Side-chain changes in a minibinder against a mannitol dehydrogenase N-terminal domain-containing protein

The target was a mannitol dehydrogenase N-terminal domain-containing protein from Bacteroidota.

Target sequence, possibly a single domain: MSEFHPKIVIFGAGKIGRSFIGQLFSSGGFQVIFVDIFEPIISELNRKKGYKVIVKSDHISEIIEITNVRGY

Starting binder sequence: DNLKDITIVIKLYPDPADDYDLEDDEIDISNPKLKKLYRRFKRLLKNIKSGNLKSALKKFKIVLKKWLKSSGSPIAFEIYLYLKKQ

Folding the sequences together gives this model.
């Protein structure tokens, strides 16, 4: 049975790509795929099988784990 | 049809991964304008279904450009200019 499995490919695995775009789309049920020529970040992403983002708002911090992610 | 594996492509060329590992990425949404845009992102993405994907992406791109322009980051502004040409 087919299900809705959306993917987003983000060219750029820097801070904006990870902390904002990747985090929001992962939270929305997307698989996140990063593409970057900087191999160390791609290797670390795949080795850890994800990453964490701290969302700070006034006096509150929320930790979001992004696990449905791969790097290339 | 079998297009359940819908793929969105976003290019953030000025967003280099050159100076850090995956330690404690963070985003600060204390600014009221950025907080409002962040909440709008979450609502848009939470409500995405296969039937409304195209319209939701159109709205997402609008809100994304506003965030990038407003963030105060030179890198974010370069990405904004790149996406504006799309």
């Amino acid at each position: 049975m087919s299900e809705f499995h959306p993917k987003i490919v983000i060219f750029g695995a820097g801070k904006i790509g990870r902390s904002f775009i990747g985090q929001l789309f992962s939270s929305g049920g997307f698989q996140v795929i990063f593409v970057d020529i900087f191999e160390p970040i791609i290797s670390e992403l795949n080795r850890k099988k994800g990453y964490k983002v701290i969302v700070k708002s006034d006096h509150i911090s929320e930790i979001i784990e992004i696990t449905n992610v791969r790097g290339y | 049809d079998n297009l359940k594996d819908i793929t969105i492509v976003i290019k953030l060329y000025p967003d280099p991964a050159d100076d850090y590992d995956l330690e404690d990425d963070e985003i600060d949404i204390s600014n009221p304008k950025l907080k409002k845009l962040y909440r709008r992102f979450k609502r848009l993405l939470k409500n995405i279904k296969s039937g409304n994907l195209k319209s939701a992406l159109k709205k997402f791109k609008i809100v994304l450009k506003k965030w990038l322009k407003s963030s105060g980051s030179p890198i974010a502004f370069e990405i904004y200019l790149y996406l504006k040409k799309q």

All structures and binding effects described here were computed, and none was measured.

Step 1 applied Val9→Arg + Asp25→Ala + Ile75→Glu to the starting binder, the initial reference. Val9 had rested on target Phe11, Asp25 had formed a salt bridge with target Arg18, and Ile75 had grazed target Ile16. The variant ranked about level and was not kept. Arg9 still met target Phe11, and Ala25 added a backbone hydrogen bond to target Lys52, perhaps offsetting the lost charge pair.

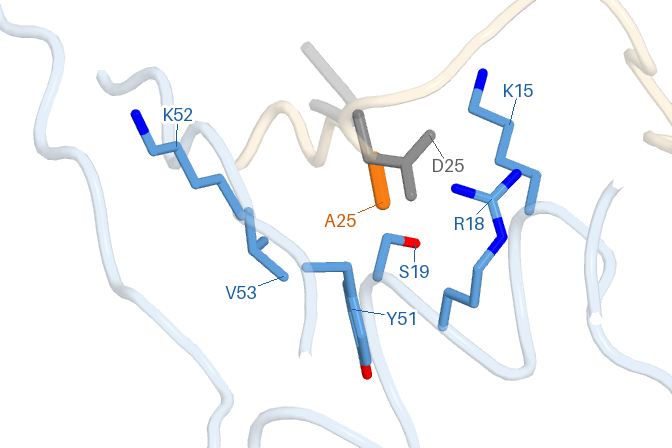
Asp25→Ala near target Arg18, Ser19 and Lys52, with the old side chain gray, the new one orange and target residues blue. Each close-up shows one of several predicted models, with close polar atoms joined by dashes; the text goes by what most predictions agree on, which may be fewer bonds.

Step 2, Phe41→Arg + Ile48→Glu, replaced a helix residue lying against target Phe20 and Leu24 and a loop residue against target Phe4 and Phe30. It scored far below the reference. The binder could not be placed reliably, probably because these hydrophobic surfaces offer nothing to compensate a buried charge.

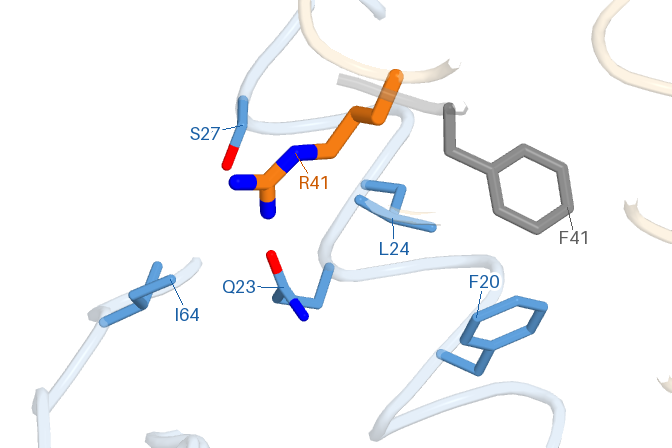
Phe41→Arg, laid onto the reference pose, near target Phe20, Gln23 and Leu24.

Step 3 introduced Ile8→Met + Ala17→Leu + Asp18→Val. Binder Ile8 had contacted target Ile8 and Phe30, Ala17 had met target Phe38 and Ile41, and Asp18 had brushed that same Phe38. Predicted binding was essentially unchanged. Met8 exchanged target Phe30 for Phe25, while Val18 took over the contacts lost at position 17, apparently an even trade.

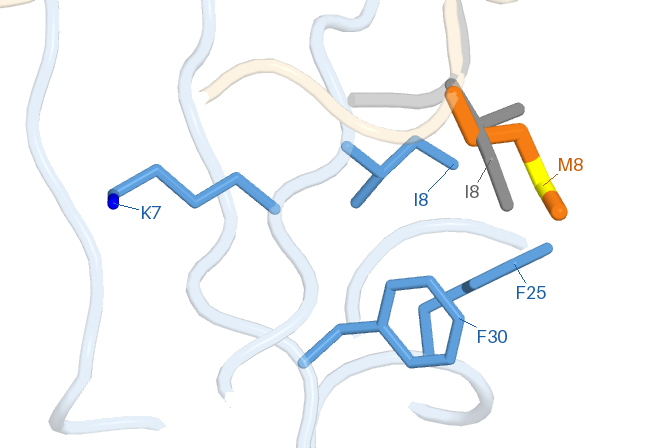
Ile8→Met beside target Ile8, Phe25 and Phe30.

Step 4 made Leu22→Lys + Lys42→Glu + Leu64→Gln. Leu22 had sat among target Arg18, Ile41, Glu44, Leu45 and Tyr51, Lys42 had skimmed target Leu24, and Leu64 had touched target Phe20 and Ile21. The predicted effect was neutral. Lys22 and Gln64 held no stable contacts, but binder Leu37, Tyr38 and Phe41 gained contacts with target Phe20 or Ile21, which may have compensated.

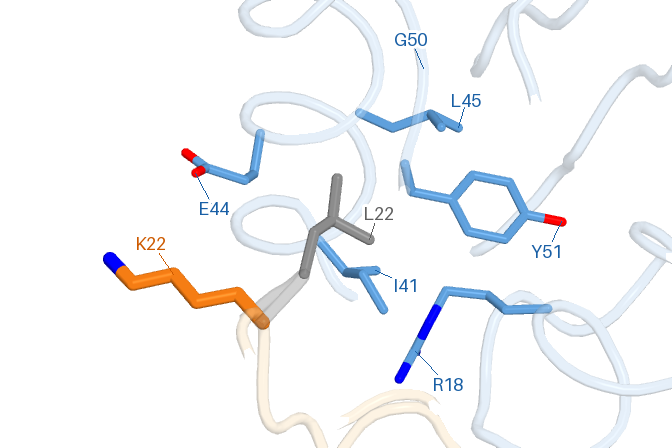
Leu22→Lys with target Arg18, Ile41, Leu45 and Tyr51.

In step 5, Leu12→Arg + Leu53→His, the first leucine had contacted target Ile10 and Ile21 and paired with the backbone of target Phe11, whereas the second had no lasting partner. The variant ranked worse. His53 reached target Phe4, but Arg12 only grazed target Gly14 and Lys15. Loss of both packing and pairing near the end of the binder's first strand was the likely cost.

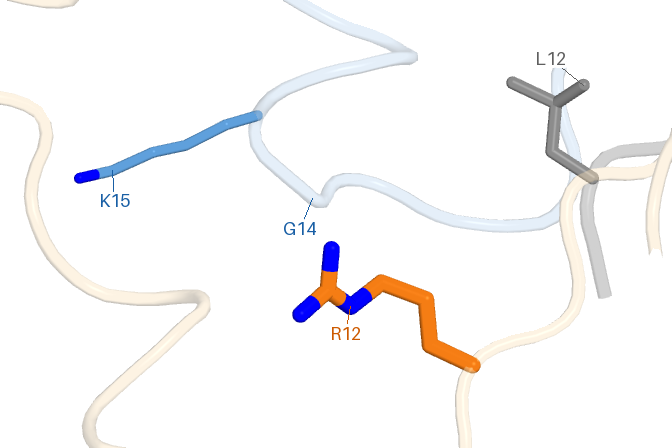
Leu12→Arg near target Gly14 and Lys15, with the old binder laid onto the new pose.

Step 6 combined Ile8→Val + Tyr13→Pro in that strand, where Ile8 had touched target Ile8 and Phe30 and Tyr13 had no persistent contact. It scored about the same as the reference. Val8 lost target Phe30 but kept its backbone bonds to target Lys7 and Val9, suggesting that a smaller hydrophobic residue sufficed.

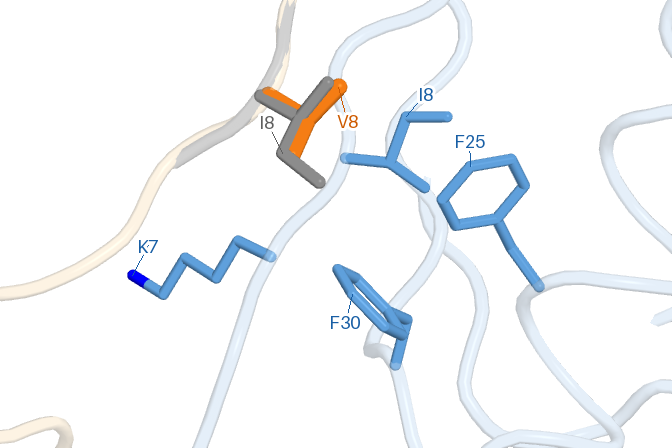
Ile8→Val with target Lys7, Ile8, Phe25 and Phe30.

Step 7 was Thr7→Glu + Leu12→Met + Leu45→His. Thr7 had lightly touched target Lys7 and Val9, Leu12 had met target Ile10 and Ile21, and Leu45, in the first helix, had covered target Leu24 and Phe25. The predicted effect was strongly negative, and no dependable pose emerged. A polar histidine on a hydrophobic face was a plausible cause, although the changes were not separated.

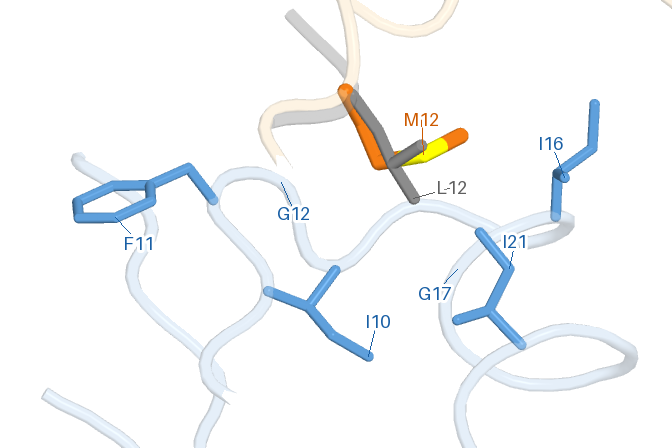
Leu12→Met near target Ile10, Phe11 and Ile21.

Step 8, Ile6→Leu + Ile8→Val + Ile27→Leu, altered strand residues bonded to the target backbone. Binder Ile8 had also contacted target Ile8 and Phe30, and Ile27 had contacted target Phe20 and Val55. The ranking hardly moved. Leu6 gained target Phe4 and Pro6, Val8 lost target Phe30, and Leu27 traded target Val55 for Ser19. With strand pairing intact, gains and losses may have balanced.

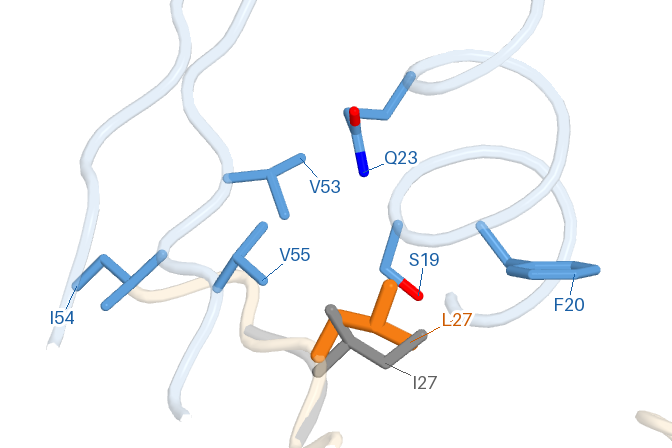
Ile27→Leu beside target Ser19, Phe20 and Val55.

Step 9 tested Ala17→Gly + Leu22→Lys + Glu26→Asp. The two loop residues had lain on the patch around target Ile41, and Glu26 had formed a salt bridge with target Lys56. The variant was predicted to bind about equally well. Gly17 and Lys22 disengaged, while Asp26 bridged target Lys15 and Lys56. As in step 4, binder Leu22 seemed replaceable despite its broad contacts.

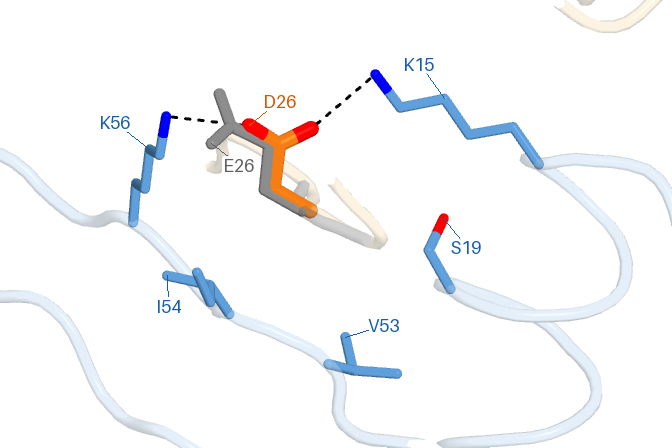
Glu26→Asp with target Lys15, Ile54 and Lys56.

Step 10 brought Ile10→Thr + Ala17→Gly + Leu45→Ile. Binder Ile10 had touched target Ile8 and paired with target Val9 and Phe11, Ala17 had met target Phe38 and Ile41, and Leu45 had covered target Leu24 and Phe25. This design scored below the reference. Gly17 disengaged and Ile45 added target Phe30. Thr10 hydrogen-bonded to the backbone of target Phe11 and Gly12, and neighboring pairings shifted, so the polar side chain may have drawn the strand out of register.

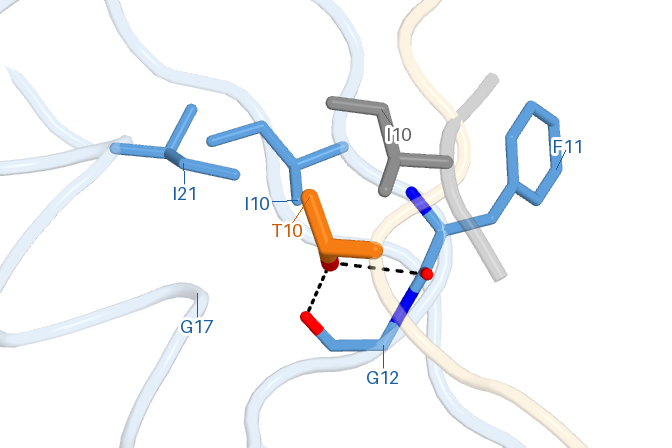
Ile10→Thr near target Ile10, Phe11 and Gly12, with the old binder laid onto the new pose.

Step 11, Asp25→Asn + Glu26→Thr, replaced two acids at the entry to the second strand, which had formed salt bridges with target Arg18 and Lys56, respectively. The variant was predicted to bind more tightly and became the reference. Asn25 hydrogen-bonded to target Arg18 and the backbone of target Lys52, and Thr26 stayed against target Ile54 and Lys56. An amide can both donate and accept hydrogen bonds, and threonine favors strands, so either change could have helped.

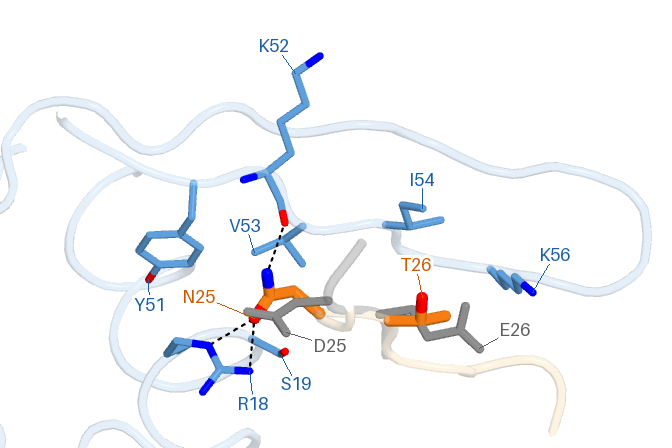
Asp25→Asn + Glu26→Thr with target Arg18, Lys52, Ile54 and Lys56.

Step 12 added Lys11→Arg + Ala17→Tyr + Asp21→Ala. Lys11 had lain on target Phe11, Ala17 now lacked a stable partner, and Asp21 had a backbone hydrogen bond with target Arg18. The result ranked alongside the reference. Arg11 preserved the contact, presumably through its similar aliphatic stem, while Tyr17 remained free and Ala21 only brushed target Arg18.

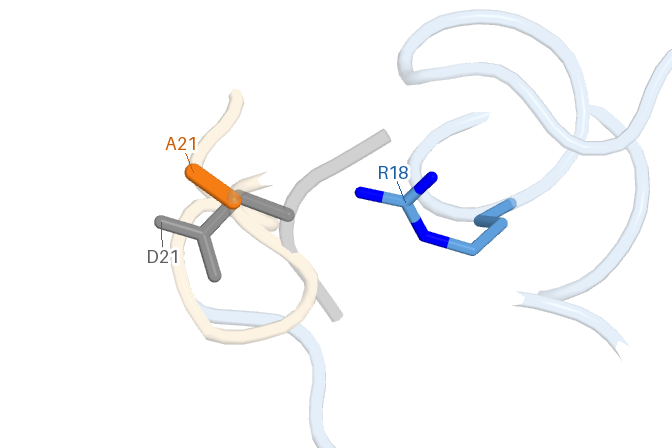
Asp21→Ala beside target Arg18.

Step 13 made Pro16→Glu + Asp24→Ile + Trp67→Phe. Pro16 had no regular contact, Asp24 had a salt bridge to target Lys15 and a backbone hydrogen bond to target Arg18, and Trp67, in the second helix, had rested on target Phe20. The variant scored far above the reference and replaced it. Glu16 lay along target Gly14, Lys15 and Ile16, hydrogen-bonding to the backbone of the latter two. Ile24 covered target Lys52, Val53 and Ile54, and Phe67 reached both target Ile16 and Phe20. A carboxylate suits the exposed backbone amides at the start of a helix, and added hydrophobic packing may also have helped, but no single change could be credited.

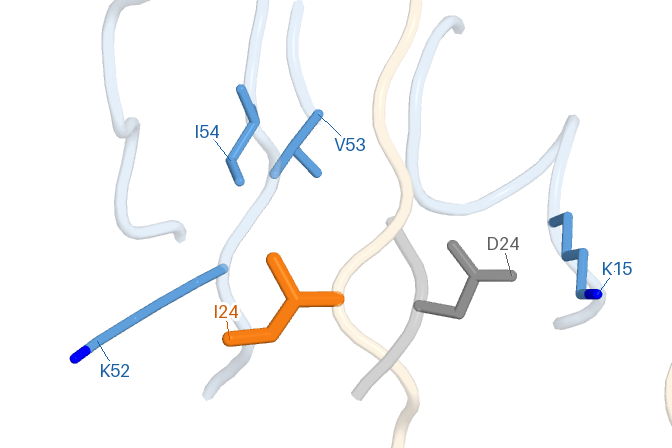
Asp24→Ile with target Lys15, Lys52, Val53 and Ile54.

In step 14, Asp5→Gly + Ala17→Tyr + Lys42→Arg, Asp5 had been unengaged, Ala17 had touched target Phe38, and Lys42 had touched target Leu24. The predicted effect was negative. Arg42 added a salt bridge to target Glu62 and Gly5 grazed target His5, but Tyr17 lost its contact, and binder Glu16 and Tyr20 lost some packing. Tyrosine, tolerated in step 12, may have fitted the remodeled loop less well, or glycine may have loosened the strand.

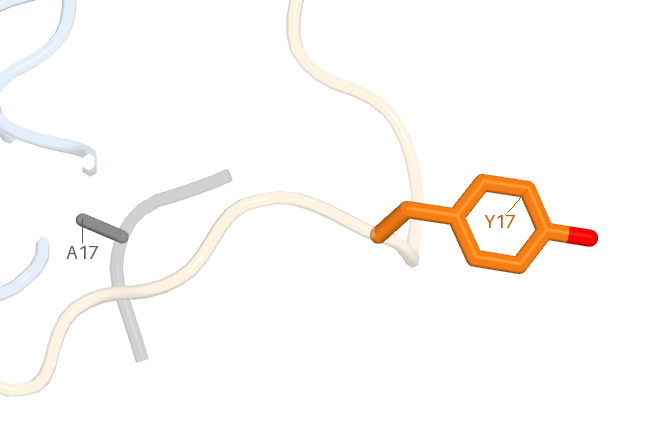
Ala17→Tyr, with the old binder laid onto the new pose and no target residue close enough to draw.

Step 15 paired Ile6→Leu + Lys11→Pro at positions touching target Phe4 and Phe11, respectively. It ranked far worse. Leu6 moved to target Pro6 and Phe30, Pro11 scarcely reached target Phe11, and binder Glu16 lost its hydrogen bond to target Lys15. Since Leu6 had been tolerated earlier, the likelier cause was proline, which lacks an amide hydrogen and distorts paired strands.

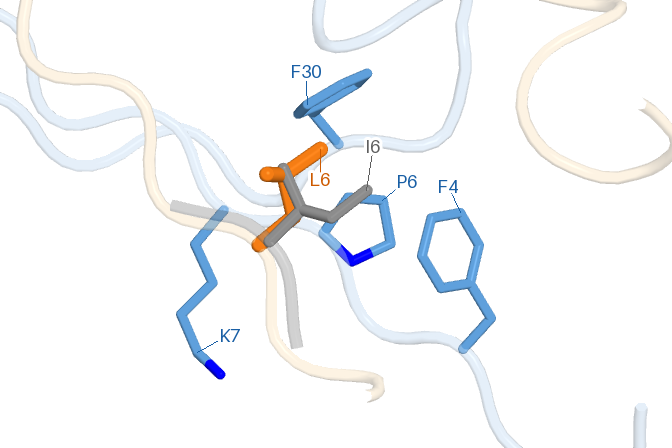
Ile6→Leu among target Phe4, Pro6, Lys7 and Phe30.

Step 16 combined Lys11→Arg + Ile27→Leu. Lys11 had contacted target Phe11, and Ile27 had contacted target Ser19, Phe20 and Val55. The variant was predicted to bind much more weakly. Arg11 kept its partner, but Leu27 lost target Val55, and binder Glu16 withdrew from target Gly14 and Lys15. Both changes had appeared in neutral variants, so the effect probably depended on the newer reference.

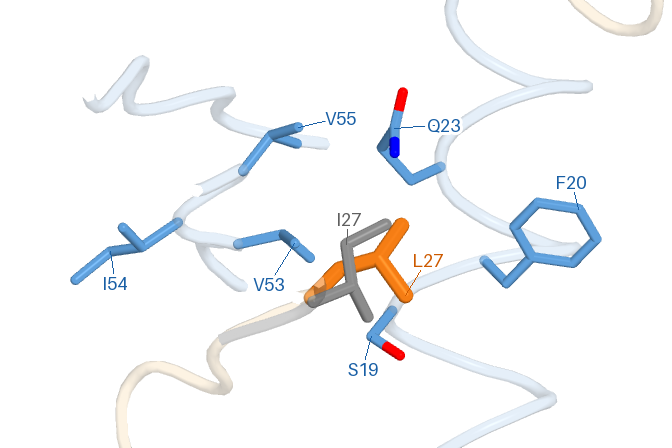
Ile27→Leu with target Ser19, Phe20, Gln23 and Val55.

Step 17, Asp5→Gly + Ile27→Leu, changed the unengaged aspartate and the same isoleucine against target Ser19, Phe20 and Val55. It scored far below the reference. Leu27 again lost target Val55, and binder Glu16 again lost its bond to target Lys15. The repetition implicated Leu27, although its own contacts, the same as in step 8, did not explain the different outcome.

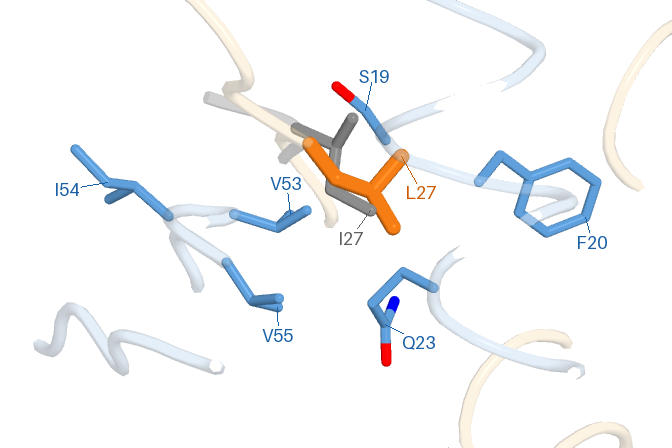
Ile27→Leu near target Phe20, Val53, Ile54 and Val55.

Step 18 tested Ile8→Val + Ala76→Ser. Binder Ile8 had met target Ile8, Phe25 and Phe30, while Ala76 had no stable contact. Predicted binding was about unchanged. Val8 lost both aromatic partners but kept its backbone pairing, and Ser76 stayed free. Binder Leu57 reached target Phe25, possibly making up the difference.

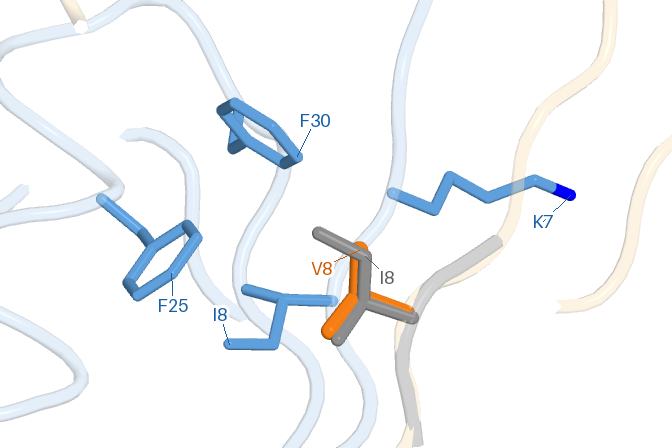
Ile8→Val beside target Ile8, Phe25 and Phe30.

The best design was that of step 13, carrying Pro16→Glu + Asp24→Ile + Asp25→Asn + Glu26→Thr + Trp67→Phe. It ranked far better than the starting binder, and its interface was predicted with confidence.

Final binder sequence: DNLKDITIVIKLYPDEADDYDLEINTIDISNPKLKKLYRRFKRLLKNIKSGNLKSALKKFKIVLKKFLKSSGSPIAFEIYLYLKKQ

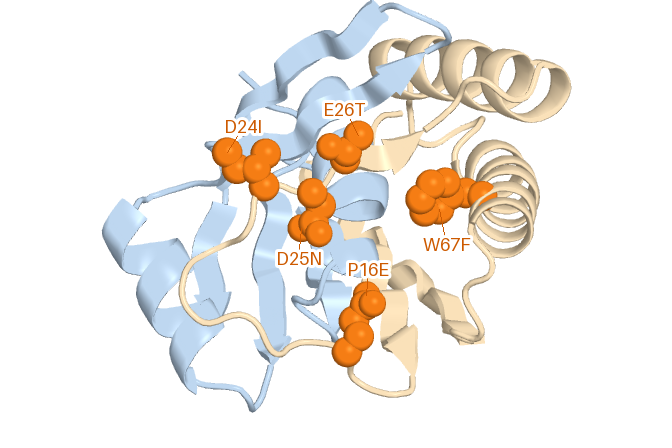
The final complex, with the target pale blue, the binder pale orange and side chains that differ from the start as orange spheres.

Overall, the predictions favored a binder that paired with two target strands, with binder residues 6 to 12 along target Lys7 to Phe11 and binder residues 25 to 29 along target Ile54 to Lys56. They favored hydrophobic side chains at binder positions 10 and 12 and, in the final background, isoleucine over leucine at 27. Nonpolar residues at binder positions 41, 45 and 48 appeared to suit the face formed by target Phe4, Leu24, Phe25 and Phe30. The gains came as groups: neutral polar Asn25 and Thr26, then Glu16 at the start of a target helix together with hydrophobic Ile24 and Phe67.

The predictions tolerated valine or methionine at binder position 8 and lysine at 22, and salt bridges were a poor guide to ranking. They disfavored variants with proline at binder position 11, or with charged or polar residues at 10, 12, 41, 45 or 48, although each of these was tested only alongside other changes.